Q: The target's chain ends in an asparagine, right at the binding site. What surrounds it?

A: The target is a GNAT-family acetyltransferase from an unclassified Clostridium, possibly just one domain. The site joins that terminal residue, the strand leading to it and a neighboring helix. All structures and binding changes here are computed, with no measurement to confirm them.

Q: The target sequence is: MMLKKLKDSVGRIENVCCDIEYRGKGLAKQLLDEVFSFAVQTLNLEKLQLGTYESLGRAINFYLKNGFVEKEELRNSTTHARYYEMILN

The starting nanobody, numbered sequentially, is: EVQLVESGGGLVQAGGSLRLSCVASGIDVSTATLAWYRQPPGNERDWVATIVSSVTKYADSVKGRFTVSRDNAKNTLYLQMNSLEPEDTATYYCWDNKNNIWGQGTLVTVSS

Predicted complex (target, then binder):
Amino acid sequence: MMLKKLKDSVGRIENVCCDIEYRGKGLAKQLLDEVFSFAVQTLNLEKLQLGTYESLGRAINFYLKNGFVEKEELRNSTTHARYYEMILN
Amino acid sequence: EVQLVESGGGLVQAGGSLRLSCVASGIDVSTATLAWYRQPPGNERDWVATIVSSVTKYADSVKGRFTVSRDNAKNTLYLQMNSLEPEDTATYYCWDNKNNIWGQGTLVTVSS
């Protein structure tokens, strides 16, 4: 699980689905909480973003449970990509 | 149905303290991403603080004076406001990020 700082106080989280599938849900939650801490306390980010494929139902459920909201207007019907966001402010 | 109910507002002198409560139903405060906003009279709603997981982020104008906490047993979010200033006069709202639900607000008036 990796946090990438973008422009305008936005962060992008990568490899979350891999952590859910291969490391287990409990470890994925622990890593995500560390990412939240770093995003807020070190980078002072206002927004977190991630993308996934609609077929990855466990990953989607994990994001929704952890406070991410889908940006439905950004769905890509060709690639089946879905995009999620959390506002930190 | 998700509902948020704020309480604890009132009249307080400058330098005083208040604790606001936001009682939730239909969501679990222990895991929710929640925020406090405030709307000064005649102005737009301003962000105050957000709690995500175990981490809290504050607006610069309240940092060091305001503290957010969860009471999981009561399914309640608190805003402890210390060293209050007249500029803190506003209606305070809690907000549930996931469902985009607001409470009704509680009025805080800080007199000089």

How do they meet?

A: The binder's framework residues Tyr37 and Trp47 contact the target's terminal Asn89, while CDR2 reaches from target Leu88 to the helix carrying Asp33, Phe36 and Val40. Each trial mutates the best binder so far, the parent, which stays unless a variant beats it.

Q: What does N100D do?

A: Binder Asn100, in CDR3, has no steady target contact. With aspartate, the modelled interface deteriorates sharply. No reliable binding pose emerges. The added negative charge may matter, but the contacts offer no explanation.

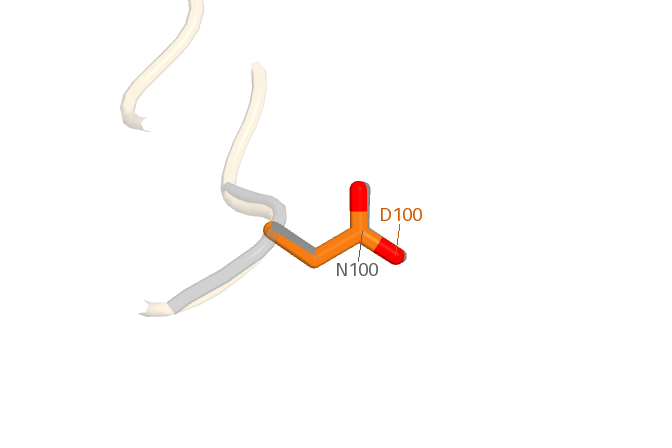
N100D overlaid on the parent's pose, with the old side chain gray, the new one orange, and no target residue (blue in close-ups) near enough to draw. Here and below, any dashes link polar atoms that lie close in one sampled model; some don't hold up in repeat predictions, and the text doesn't count them.

Q: And N97W?

A: Asn97, also in CDR3, only grazes the target's Gly67, Val69 and Ile87. Predicted affinity is far lower with tryptophan. The binder finds no convincing placement, perhaps because the rigid double ring is too bulky beside the strand.

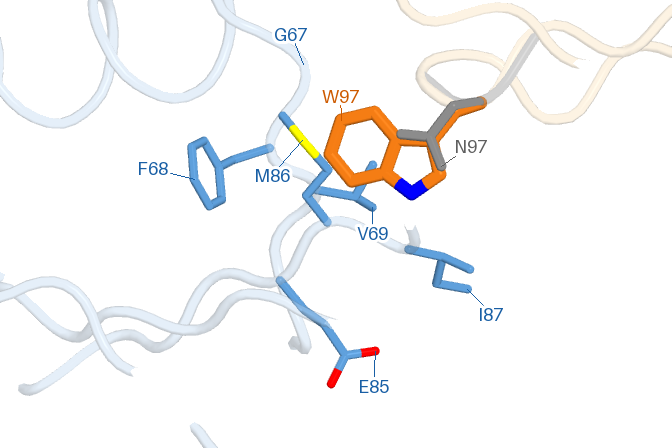
N97W overlaid on the parent's pose, near target Val69, Met86 and Ile87.

Q: What about T33V?

A: In CDR1, Thr33 lightly brushes target Asn66, Gly67 and Met86. The predicted effect is positive, and this variant becomes the parent. Val33 rests against Met86. Exchanging a hydroxyl for a methyl keeps the shape and probably suits methionine's nonpolar side chain.

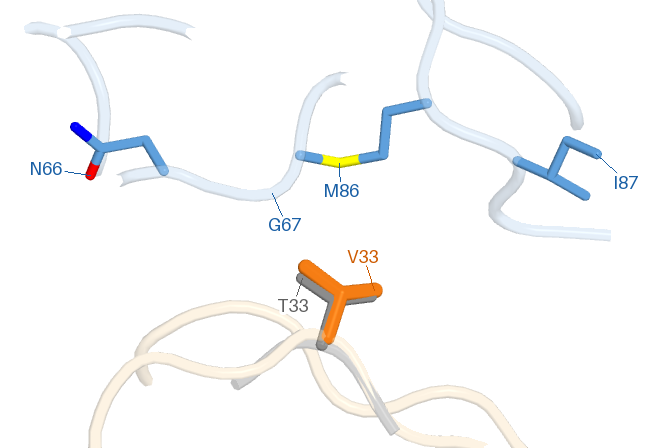
T33V with target Asn66, Gly67, Met86 and Ile87.

Q: How does S53T fare?

A: Ser53, in CDR2, hydrogen-bonds to target Asp33 and lies against Phe36. Threonine has a strongly negative predicted effect, leaving no dependable pose. The hydroxyl is still available, so branching close to the backbone may be the difficulty.

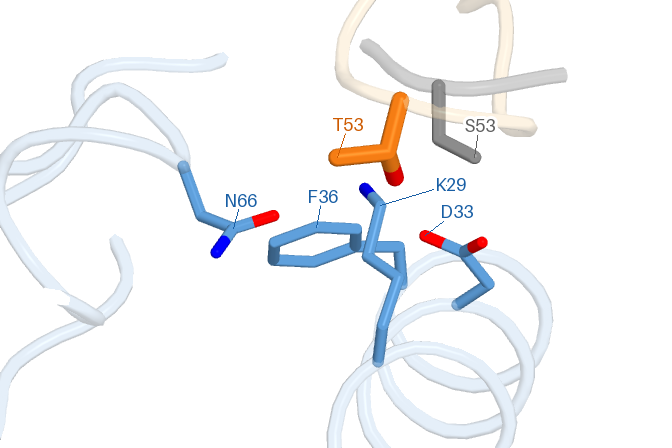
S53T overlaid on the parent's pose, near target Lys29, Asp33 and Phe36.

Q: What happens with T50V?

A: CDR2's Thr50 sits against target Leu88 and hydrogen-bonds to its backbone. The modelled interface deteriorates greatly, and the complex has no trustworthy arrangement. Valine matches threonine's shape but lacks its hydroxyl, suggesting that this precisely placed bond matters.

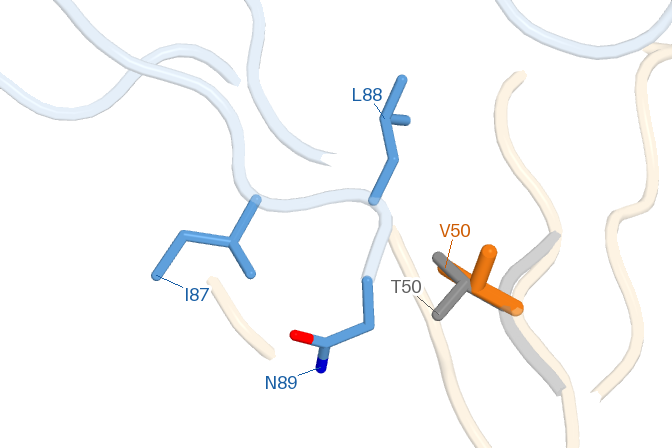
T50V overlaid on the parent's pose, beside target Ile87, Leu88 and Asn89.

Q: And T50R, at the same position?

A: This replaces the same threonine and its bond to Leu88. Predicted affinity is much lower, with no credible pose. Arginine can donate hydrogen bonds, but is probably too long for a partner so close.

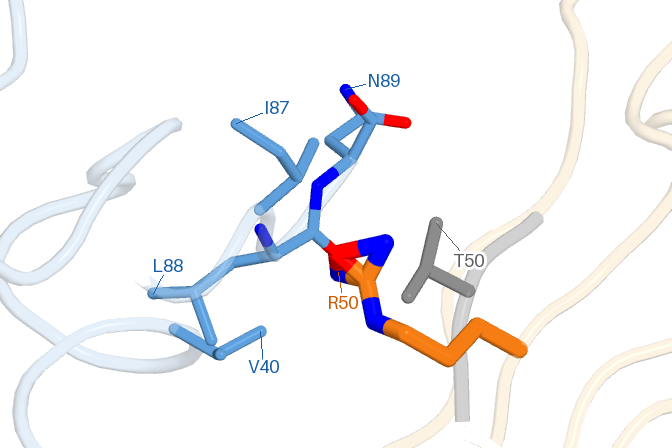
T50R with target Val40, Ile87, Leu88 and Asn89.

Q: What does N97Q change?

A: In this parent, Asn97 makes only faint contact with target Ile87. The modelled interface improves, and the mutation is carried forward alongside T33V. Gln97 nestles against Met86 and Ile87 and hydrogen-bonds to the Ile87 backbone. One extra methylene apparently brings the amide within reach of the strand.

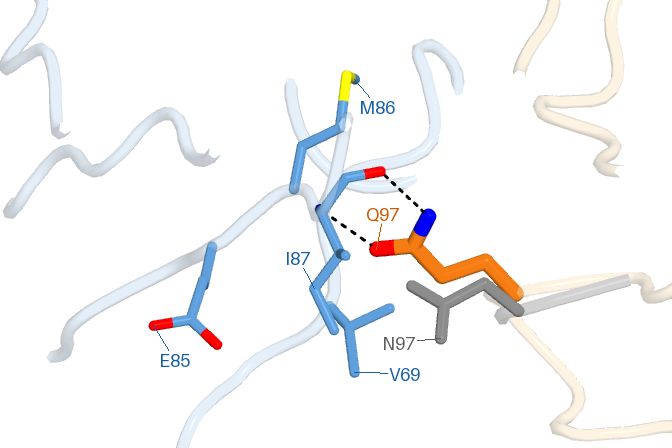
N97Q with target Val69, Glu85, Met86 and Ile87.

Q: How about V52L?

A: Val52, in CDR2, contacts the target's Phe36 and Met86. Predicted affinity is about the same, so valine stays. Leucine keeps Phe36 and exchanges Met86 for Leu88, plausibly an even trade within one hydrophobic patch.

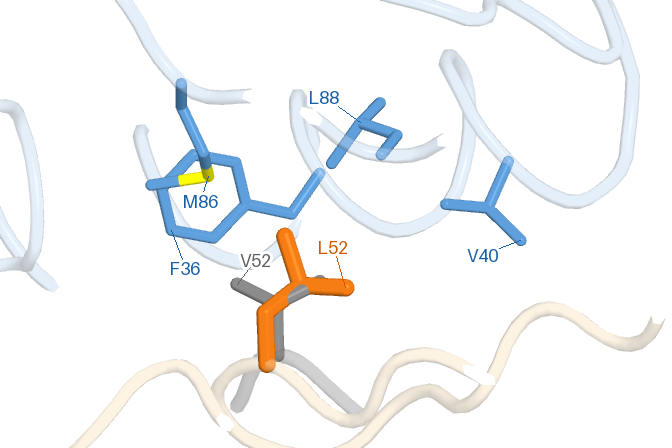
V52L with target Phe36, Val40, Met86 and Leu88.

Q: And V55I?

A: CDR2's Val55 lies along the target helix at Phe36, Ser37 and Val40. The predicted effect is neutral. Isoleucine touches the same residues, so its extra carbon seems to add little. Elsewhere, binder Ser53 gains contact with Phe36 and a hydrogen bond to target Lys29, while binder Lys98 loses its bond to the target's Leu64 backbone.

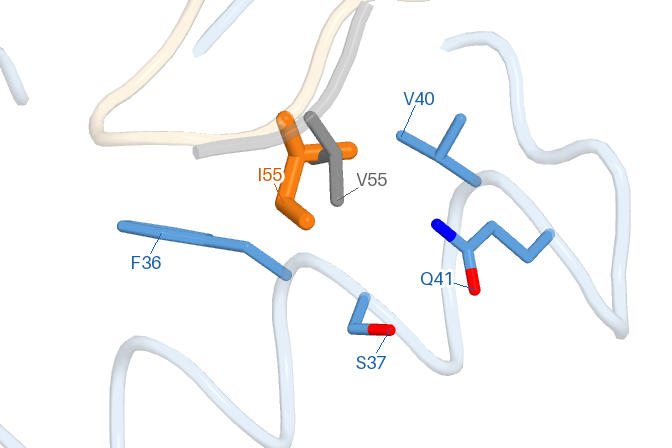
V55I with target Phe36, Ser37, Val40 and Gln41.

Q: What comes of W95F?

A: Trp95, at the base of CDR3, just skims target Ile87. Predicted affinity is lower with phenylalanine. The smaller ring has no steady target contact, although binder Lys98 now meets target Val69. Tryptophan may support the surrounding binder structure, since its slight contact hardly explains the loss.

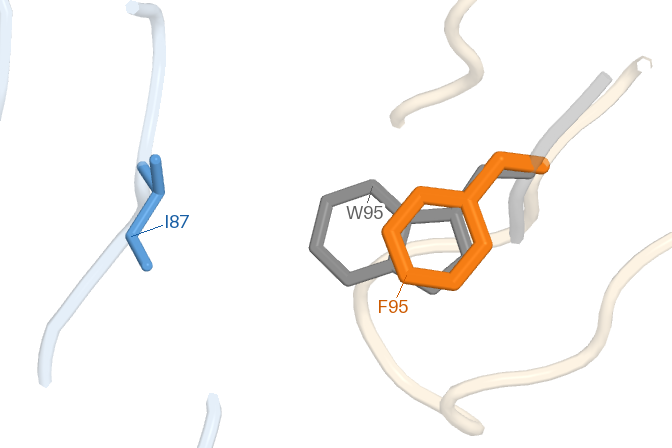
W95F with target Ile87.

Q: What about V33S?

A: Binder Val33 rests on target Met86. With serine, the modelled interface deteriorates. Ser33 only brushes Gly67, Met86 and Ile87, and binder Ser53 and Lys98 change contacts as they do with V55I. Valine outperforms both serine and threonine here, which points to a preference for nonpolar packing.

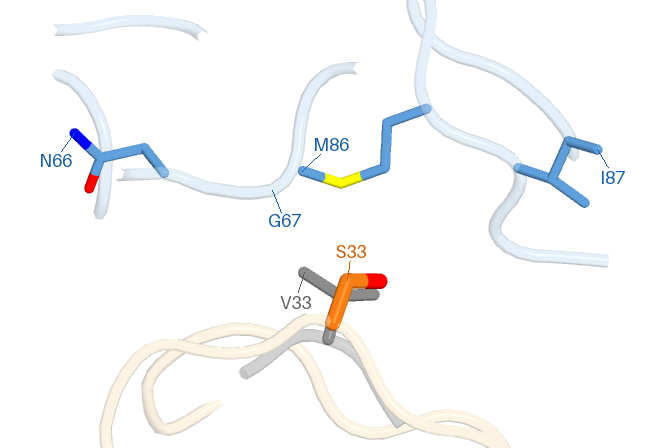
V33S with target Asn66, Gly67, Met86 and Ile87.

Q: How does Q97Y fare?

A: Gln97 contacts target Met86 and Ile87 and bonds to the latter's backbone. The predicted effect is heavily negative, and no reliable pose remains. Together with tryptophan, this suggests that the position accepts a slim, flexible amide much more readily than an aromatic ring.

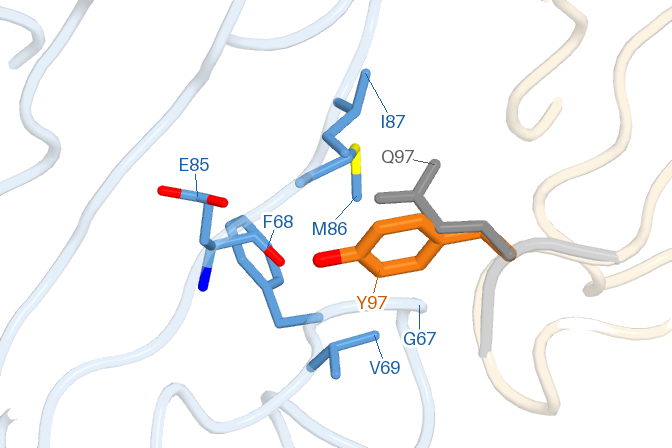
Q97Y overlaid on the parent's pose, near target Val69, Met86 and Ile87.

Q: And T56R?

A: Thr56, in CDR2, has only a glancing contact with target Val40. The modelled interface is essentially unchanged in quality. Arginine likewise just grazes Val40, and binder Lys98 loses its bond to Leu64. This side chain probably faces mostly solvent.

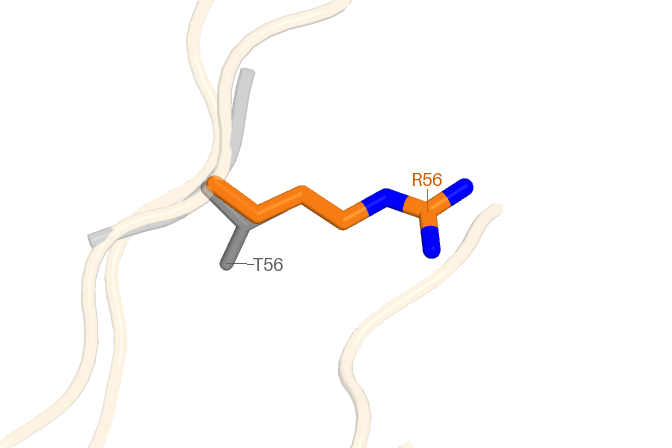
T56R, with no target residue near enough to draw.

Q: What does S53M do?

A: In the current parent, Ser53 hydrogen-bonds to target Asp33. Predicted affinity holds about level, so serine stays. Met53 lies against Lys29, Asp33 and Phe36, while neighboring binder Ser54 bonds to Asp33 through both side chain and backbone. These contacts may offset the lost bond, and methionine, unlike threonine, is unbranched.

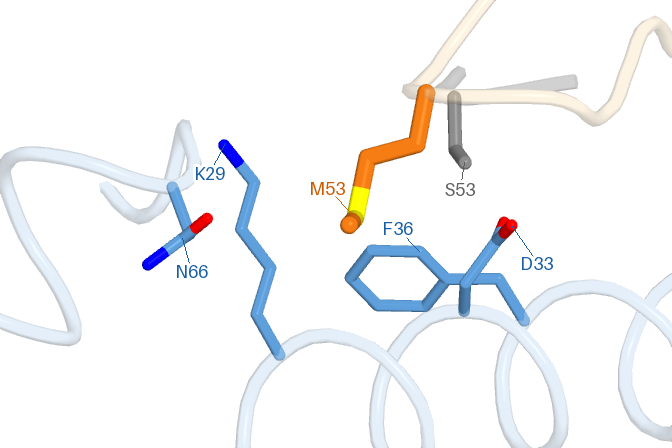
S53M with target Lys29, Asp33, Phe36 and Asn66.

Q: What about T50N?

A: Thr50 still provides its packing and backbone bond at target Leu88. Asparagine makes the modelled interface deteriorate severely, with no convincing pose. Given the valine and arginine results, neither shape nor polarity alone seems sufficient, and threonine probably supplies both.

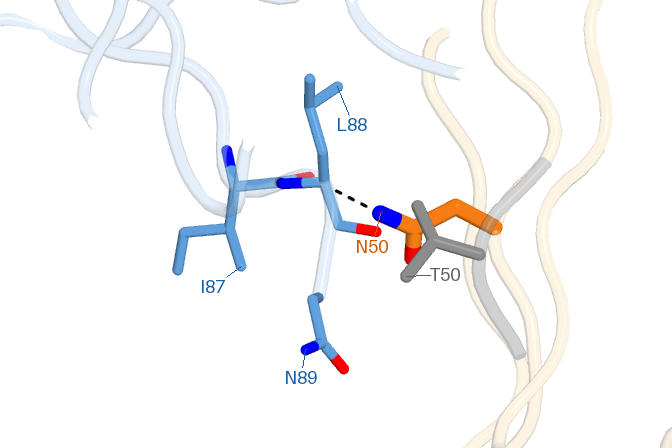
T50N with target Ile87, Leu88 and Asn89.

Q: And K57N?

A: CDR2's Lys57 stretches across target Val40, Asn44, Leu88 and Asn89, hydrogen-bonding to the backbones of Leu45 and Asn89. Predicted affinity is far lower, and the binder has no dependable placement. Asparagine probably cannot span that distance, and it lacks a positive charge that may suit the end of the target chain.

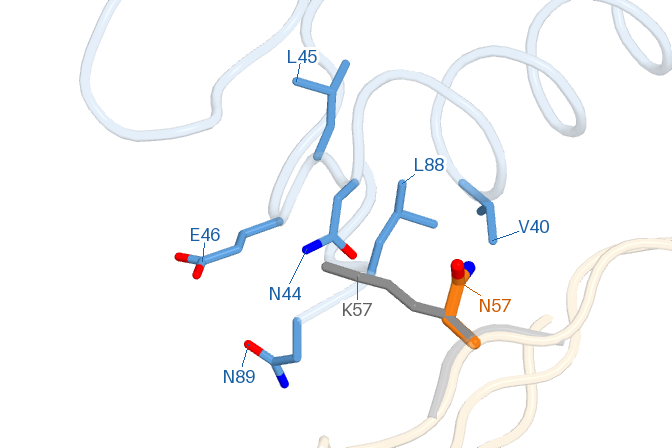
K57N overlaid on the parent's pose, near target Val40, Asn44, Leu45, Leu88 and Asn89.

Q: Which design is best overall?

A: The one combining T33V and N97Q. Its predicted affinity is much higher than the starting design's, though confidence in the modelled interface is only moderate.

Its sequence is: EVQLVESGGGLVQAGGSLRLSCVASGIDVSTAVLAWYRQPPGNERDWVATIVSSVTKYADSVKGRFTVSRDNAKNTLYLQMNSLEPEDTATYYCWDQKNNIWGQGTLVTVSS

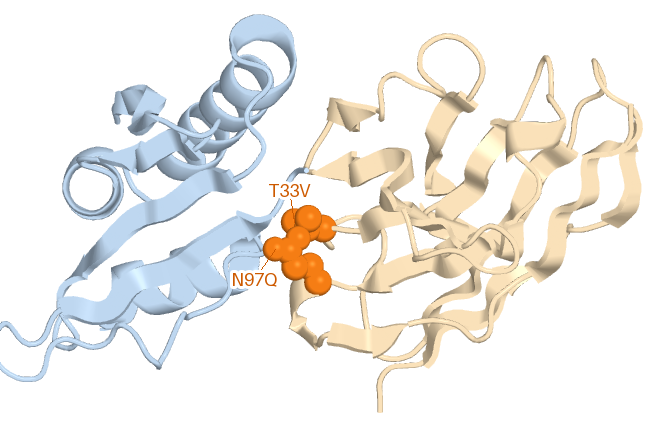
The final complex, with the target pale blue, the binder pale orange and the mutated side chains, Val33 and Gln97, as orange spheres.

Q: What does this target want from a binder?

A: The predictions favor hydrogen bonds to the backbone of its last few residues, supported by hydrophobic packing. On the binder, that means glutamine at 97 for Ile87, threonine at 50 for Leu88, and a long, positive lysine at 57 for Asn89 and Leu45. Binder Tyr37 and Trp47 also contact Asn89, but go untested.

For packing, they favor valine at binder position 33 against Met86, and aliphatic side chains at 52 and 55 against Phe36, where slightly larger ones bring no gain. Position 53 accepts serine or methionine beside Asp33, and 56 tolerates arginine.

They disfavor aromatic rings at 97, small polar residues at 33, threonine at 53, aspartate at 100, shortening Lys57, shrinking Trp95, and every replacement tried for Thr50.